# Nanobody substitutions against inosine-5-monophosphate dehydrogenase from Methylophilus

Target sequence: MLISQIMTPEVIVASPNDTLRSAARTMLEHDLGILPICENDELIGMLSDRDITIRAVARGLSLDDTRISQLLGTEARYVFDDQTVEEAAHEMKQFQIRRLPVLDRENQLVGIISLADIVMTDETAATEALAGISQPA

Starting nanobody, numbered sequentially like the target: QVQLVESGGGLVQAGGSLRLSCAASGSIFNALFMGWYRQAPGKQRELVAAIASNGRTLYADSVKGRFTISRDNAKNTVYLQMNSLKPGDTAVYYCNLMRTSAGRDYYYWGQGTQVTVSS

This is the structural model for those sequences.
């Protein structure tokens, strides 16, 4: 089973030049805990509500004056839409992550695959992904 | 916040049966999955069985055909029926619940219940 068959294909994203307040409002409006960050349809990172709390709010940074790019790391983990669901589950287990951005082979963001998607559709991949929940970091 | 309490563990002879229960302090209606993990002395915690919100069940190969997971949403409880028990099933059994929203996962663990299978 391919990732493209079960992924969520319409993804709410933000720009690295957006403010943290804008990002937080987007998370509130769409009930999201994590937000892919794209520039020209290319994935450049992920931002979580925890990142905003720990890396900005705890440091006293202004949410109106701080840009998403100031909180991003140097690399994002992803999978391709033509990969298998088992490959996604393996990545989730290996790196202890439960959501992966999905790219096409032109490196454009085309969706998100989650542990929830896998659990609902593929027994073998779900078993591997669920086994990863209990492993230490 | 959901609290999970396991019960039904104990000592049983090989070939015997036990039924584990996991009672949740809140509604499990929206739980994406609930499951049972176990940890034997000196080993890593491993998946035993899980049940998804759509009723799909998953089992470790070592327990297929012997164990049955089920859920009762009205009682906010998940069950693990363990038949044909072997000494290798001896472990602490932990209940787990995953709840999800559009962009977040919440995981809850019980404190565990001891299962001991004697030869």
């Amino acid at each position: 089973m391919l990732i493209s068959q079960i992924m969520t294909p319409e993804v709410i994203v933000a720009s690295p030049n957006d403010t943290l307040r804008s990002a937080a409002r987007t998370m509130l409006e769409h009930d999201l805990g994590i937000l892919p960050i794209c520039e020209n349809d290319e994935l450049i990172g992920m931002l979580s509500d925890r990142d905003i709390t720990i890396r900005a709010v705890a440091r006293g940074l202004s949410l109106d004056d701080t840009r998403i790019s100031q909180l991003l790391g140097t690399e994002a983990r992803y999978v391709f839409d033509d990969q298998t669901v088992e490959e996604a589950a393996h990545e989730m287990k290996q790196f202890q992550i439960r959501r992966l951005p999905v790219l096409d082979r032109e490196n454009q963001l085309v969706g998100i695959i989650s542990l929830a998607d896998i659990v609902m559709t593929d027994e073998t991949a779900a078993t591997e992904a669920l086994a990863g929940i209990s492993q230490p970091a | 916040q959901v609290q999970l309490v396991e019960s039904g563990g104990g000592l049983v002879q090989a070939g015997g049966s036990l039924r584990l229960s996991c009672a949740a302090s809140g509604s499990i209606f929206n739980a994406l999955f609930m499951g049972w993990y176990r940890q034997a002395p000196g080993k890593q915690r491993e998946l035993v069985a899980a049940i998804a919100s759509n009723g799909r069940t998953l089992y470790a190969d070592s327990v297929k055909g012997r164990f049955t997971i089920s859920r009762d949403n009205a009682k906010n409880t998940v069950y693990l029926q363990m038949n044909s028990l072997k000494p290798g099933d001896t472990a602490v059994y932990y209940c787990n619940l995953m709840r999800t929203s559009a962009g977040r996962d919440y995981y809850y663990w019980g404190q565990g219940t001891q299962v001991t299978v004697s030869s």

All structures and binding outcomes here come from computation rather than measurement.

## R56Q + D105S

The predicted binding outlook for R56Q + D105S is negative. In the parent, CDR2 Arg56 only grazes target Val119, Met120 and Thr121, while CDR3 Asp105 forms a salt bridge with target Arg99. Serine cannot supply that charge, but the mutant has no reliable pose, and neither substitution can be blamed alone.

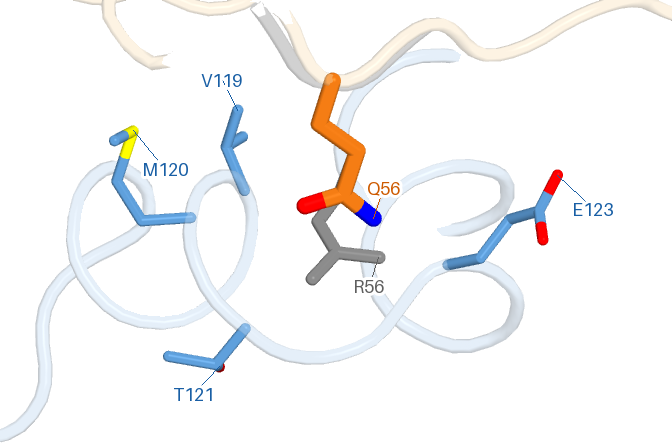
R56Q beside target Val119, Met120, Thr121 and Glu123, with the old side chain gray, the new one orange and target residues blue. The close-ups each come from a single predicted structure, whose polar contacts are dashed; the text follows the consensus of the predictions, so the two can differ.

## S53D + Y107W

S53D + Y107W is classed as likely to reduce affinity. CDR2 Ser53 brushes target Met120, and CDR3 Tyr107 hydrogen-bonds to target Arg98 and packs against it and Ile133. A charge beside methionine or a bulkier ring could be unwelcome, though the mutant's pose is too uncertain to say.

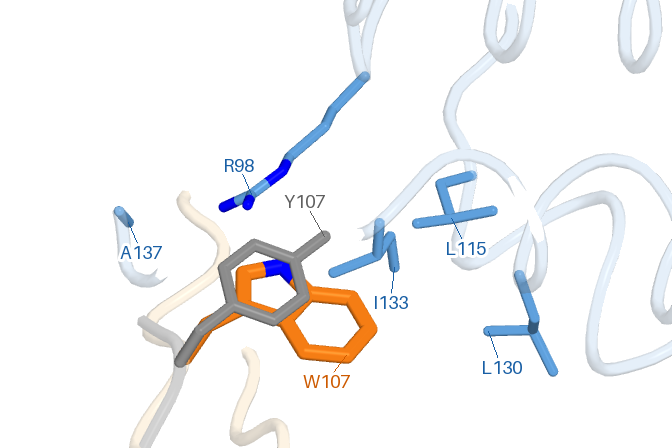
Y107W with target Arg98, Leu115, Leu130, Ile133 and Ala137.

## M98L

In the modelled complex, M98L binds about as favorably as the parent. CDR3 Met98 rests on target Leu115. Leucine keeps the hydrophobic character, but its contacts cannot be placed with confidence. The starting sequence remains the parent.

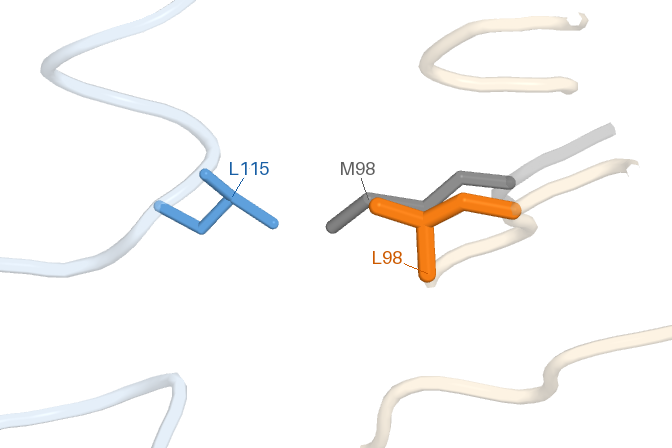
M98L beside target Leu115.

## A52V

The predicted outlook for A52V is positive. CDR2 Ala52 scarcely reaches target Val119 and Met120, whereas valine packs against Val119. Its extra methyl groups probably fill spare room on this hydrophobic helix. The mutant becomes the parent.

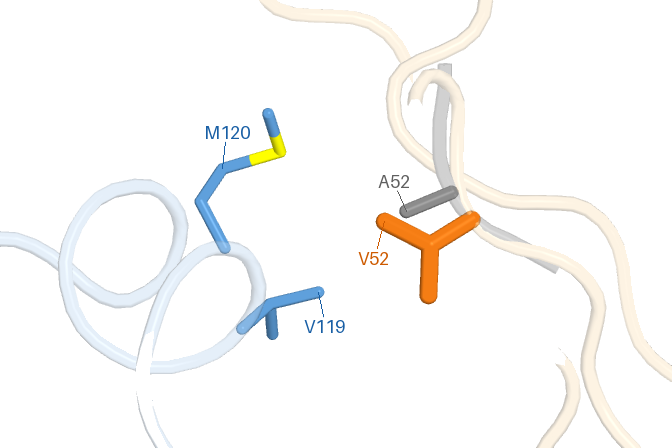
A52V beside target Val119 and Met120.

## Y107L

Y107L is predicted to enhance affinity and is carried forward. Leucine gives up the tyrosine's hydrogen bond and packing with target Arg98 but retains Ile133. Binder Met98 now packs on target Arg98, and binder Arg104 on target Leu32. A smaller side chain may let its neighbors settle closer, outweighing the lost bond.

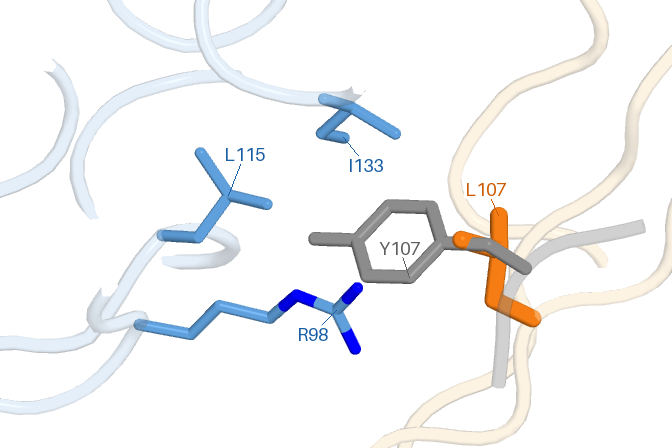
Y107L with target Arg98, Leu115 and Ile133.

## R56T

Modelled with the target, R56T binds about as well as the parent. Binder Arg56, which now hydrogen-bonds to the backbone of target Val119 and Thr121, gives way to a threonine that leans on Glu123. Binder Gly103 gains a backbone hydrogen bond with target Asp31. The changes may balance, and the parent stands.

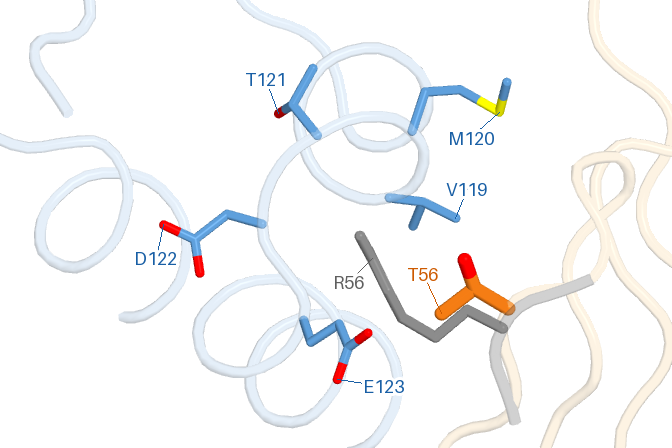
R56T beside target residues Val119 through Glu123.

## R56K

For R56K, the computed outlook is neutral. Lysine keeps the positive charge and the bond to the target's Thr121 backbone, but not to Val119. Binder Tyr37 and Arg45 gain contacts with target Ser134, and binder Met98 with Ile133, while binder Leu47 leaves target Leu130. Arg56 stays.

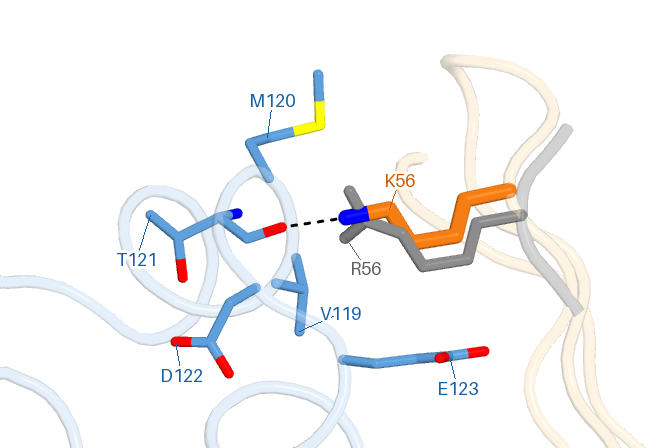
R56K beside target residues Val119 through Glu123.

## F33Y + A102P

F33Y + A102P falls in the predicted affinity-enhancing class. In CDR1, Tyr33 covers target Leu130 and Ile133 as phenylalanine did. In CDR3, Ala102 hardly meets target Arg99, whereas Pro102 hydrogen-bonds to it through the backbone, although binder Arg104 loses its packing on target Gly33. Proline may steady the loop, but the substitutions are not tested separately. Both enter the parent.

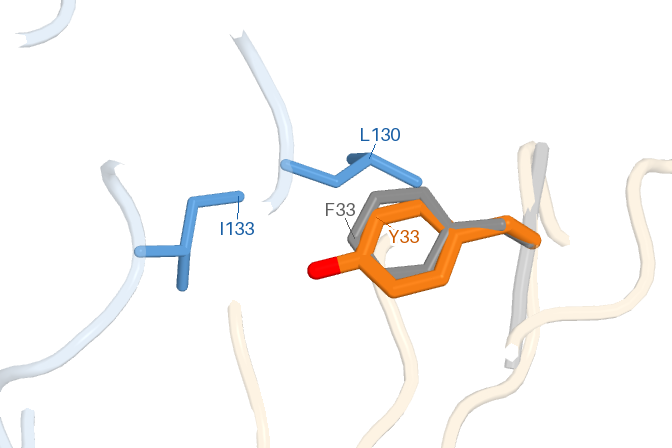
F33Y beside target Leu130 and Ile133.

## A31L + T100S + S101T

In the model, A31L + T100S + S101T binds more favorably than the parent, and all three substitutions are kept. CDR1 position 31 makes no steady contact with either side chain. In CDR3, Ser100 loses the threonine's hydrogen bond to target Arg99 and its packing on Ala116. Thr101 keeps a backbone bond to Arg99 but drops the serine's bond to target Asp31. Binder Arg104 regains target Gly33, and binder Leu47 loses Leu130. These contacts, mostly losses, do not explain the gain.

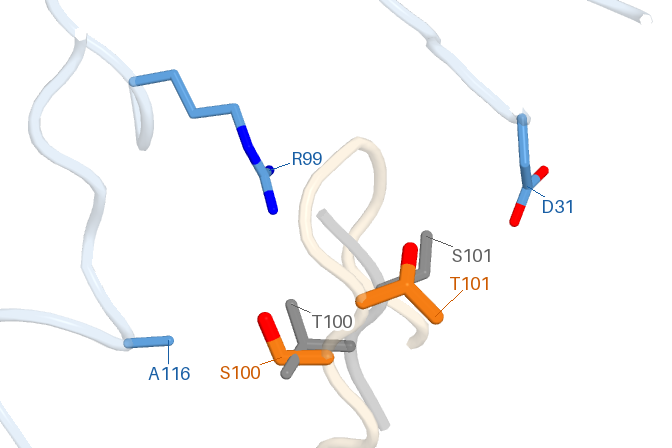
S101T and T100S with target Asp31, Arg99 and Ala116.

## R56V

The binding outlook for R56V is predicted to be neutral, leaving the parent unchanged. Valine keeps the arginine's packing on target Glu123 but cannot replace its hydrogen bonds, here to the Val119 and Met120 backbone. Binder Leu47 returns to target Leu130. As with threonine, the arginine's bonds appear dispensable.

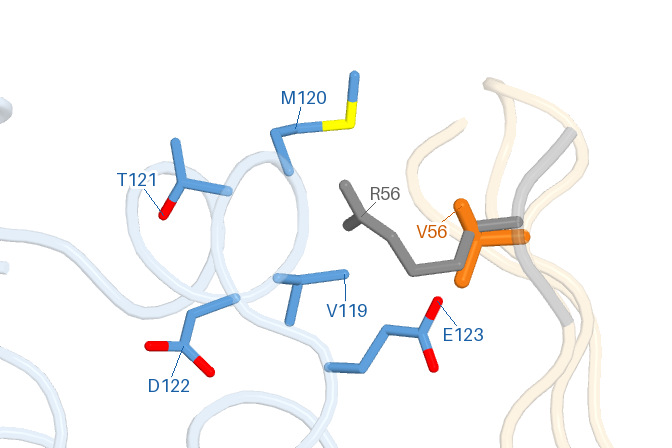
R56V beside target residues Val119 through Glu123.

## L32I + R104L

L32I + R104L is expected to reduce affinity and is set aside. CDR1 Ile32 packs on target Ala116, Val119 and Met120, as leucine does. CDR3 Leu104 still lies against target Asp31, Leu32 and Gly33, but lacks the arginine's salt bridges to Asp31 and Asp49 and its hydrogen bond to the Leu32 backbone. Binder Tyr33 gains target Ile133 and binder Ser100 bonds to Arg99, while binder Met98 leaves Arg98. Removing a positive charge from an acidic patch is a plausible cause, though isoleucine may contribute.

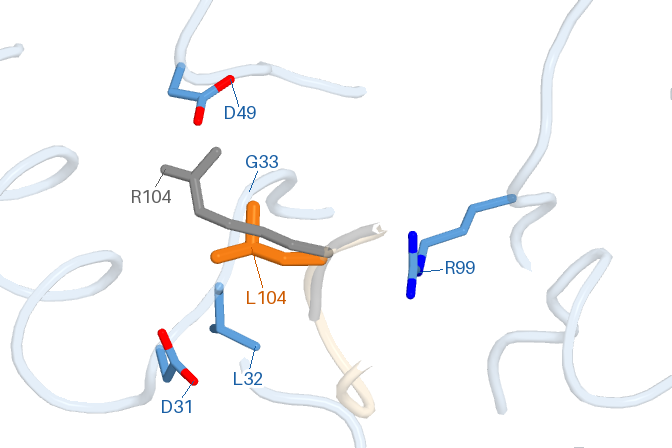
R104L with target Asp31, Leu32, Gly33, Asp49 and Arg99.

## R56S + Y106P

The modelled R56S + Y106P mutant binds less favorably than the parent and is dropped. Binder Ser56 loses the arginine's backbone partners and target Glu123, and CDR3 Pro106 loses the tyrosine's faint touch on target Asp31. Binder Leu47 and Asp105 gain contacts with target Leu130 and Arg98, respectively, but binder Arg104 slips off target Leu32. Since position 56 tolerates several replacements, proline may be distorting CDR3, although serine could simply be too small.

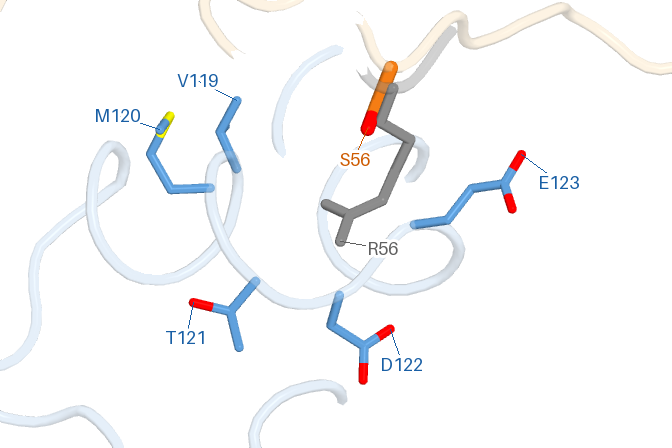
R56S beside target residues Val119 through Glu123.

## S53T

S53T has a neutral predicted outlook and is not retained. The added methyl group turns a glancing contact with target Met120 into packing, and binder Leu47 regains target Leu130. Extra contact alone evidently need not improve a design.

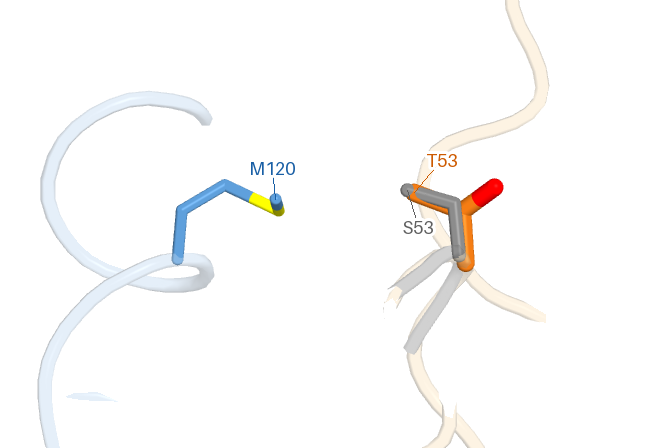
S53T beside target Met120.

## L107F

The prediction classes L107F as affinity-reducing. Phenylalanine keeps target Ile133 and reaches Arg98, but binder Met98 loses Arg98 and binder Arg56 loses target Glu123. The tyrosine-containing parent also lacks that Met98 contact, suggesting that a ring here crowds its neighbor. Leu107 stays.

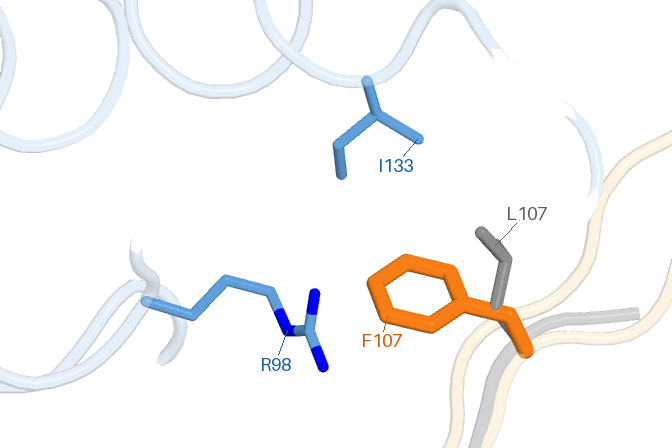
L107F beside target Arg98 and Ile133.

## L58I

In the computed complex, L58I binds about as favorably as the parent. This CDR2 side chain shifts from target Glu123 and Ala126 to Thr127, and binder Leu47 picks up Leu130. The helix seems to accept either branching pattern, and Leu58 remains.

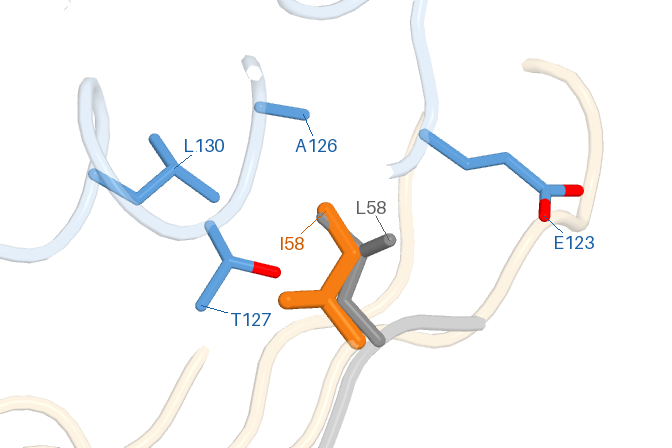
L58I with target Glu123, Ala126, Thr127 and Leu130.

## G103S

The predicted outlook for G103S is negative, so glycine stays. CDR3 Gly103 forms a backbone-to-backbone hydrogen bond with target Gly33, which serine exchanges for packing on target Leu32. Neighboring binder Arg104 loses its salt bridge to Asp31 and both its bond and its packing with Leu32. Glycine probably permits a backbone shape that positions the arginine.

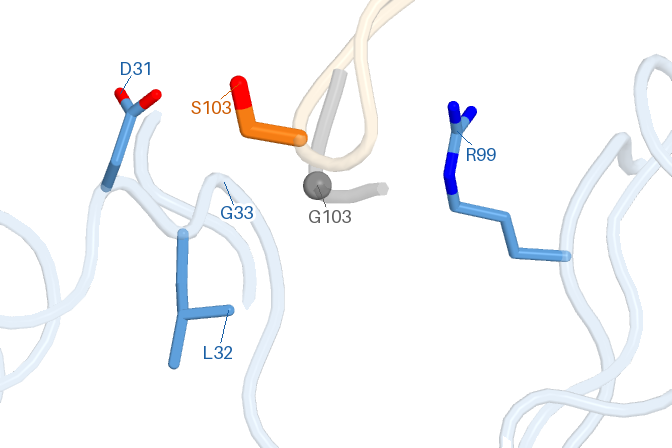
G103S with target Asp31, Leu32, Gly33 and Arg99.

## L32F

L32F is predicted to reduce affinity sharply and is discarded. Binder Phe32 meets the same target residues as leucine: Ala116, Val119 and Met120. Binder Tyr33 gains target Ile133 and binder Leu58 gains Leu130, while binder Arg104 loses target Leu32. The ring may fit this helix poorly, but the contacts do not account for so large a decline.

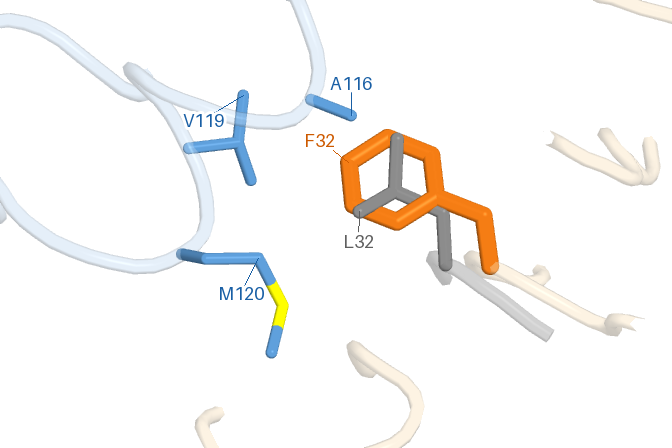
L32F beside target Ala116, Val119 and Met120.

## The resulting design and the target's preferences

The best design carries A31L + F33Y + A52V + T100S + S101T + A102P + Y107L. It is predicted to bind far better than the starting nanobody, with a confidently modelled interface.

Final sequence: QVQLVESGGGLVQAGGSLRLSCAASGSIFNLLYMGWYRQAPGKQRELVAAIVSNGRTLYADSVKGRFTISRDNAKNTVYLQMNSLKPGDTAVYYCNLMRSTPGRDYLYWGQGTQVTVSS

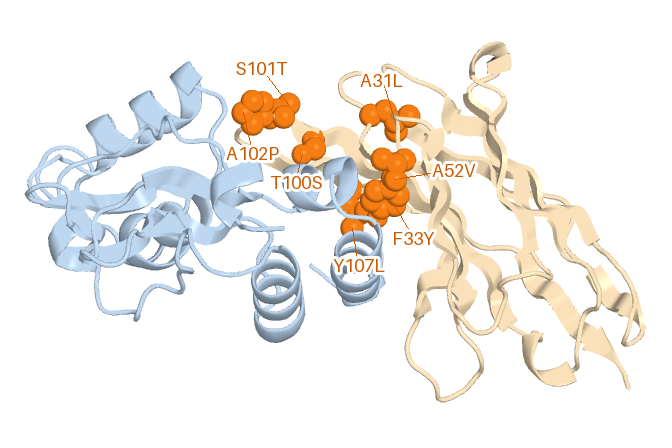
The whole final complex, with the target pale blue, the binder pale orange and side chains that differ from the start as orange spheres.

On the target's helices, the predictions favor modestly sized hydrophobic side chains: binder Leu32 and Val52 against the surface formed by Ala116, Val119 and Met120, and binder Leu107 against Ile133. Binder Met98 bridges target Arg98, Leu115 and Ile133. Binder Tyr33 covers target Leu130, while framework Tyr37, Arg45 and Trp109 hold the stretch from Leu130 to Ser134.

At the target's charged patch, they favor complementary charges, with binder Arg104 facing Asp31 and Asp49 and binder Asp105 facing Arg99, although neither is tested alone. Binder Thr101, Pro102 and Gly103 anchor this loop through backbone hydrogen bonds.

Binder positions 53, 56 and 58 tolerate some substitution without predicted gain. The predictions disfavor aromatic rings at binder positions 32 and 107 and serine in place of Gly103, and, less certainly, the loss of either CDR3 charge or a proline at position 106.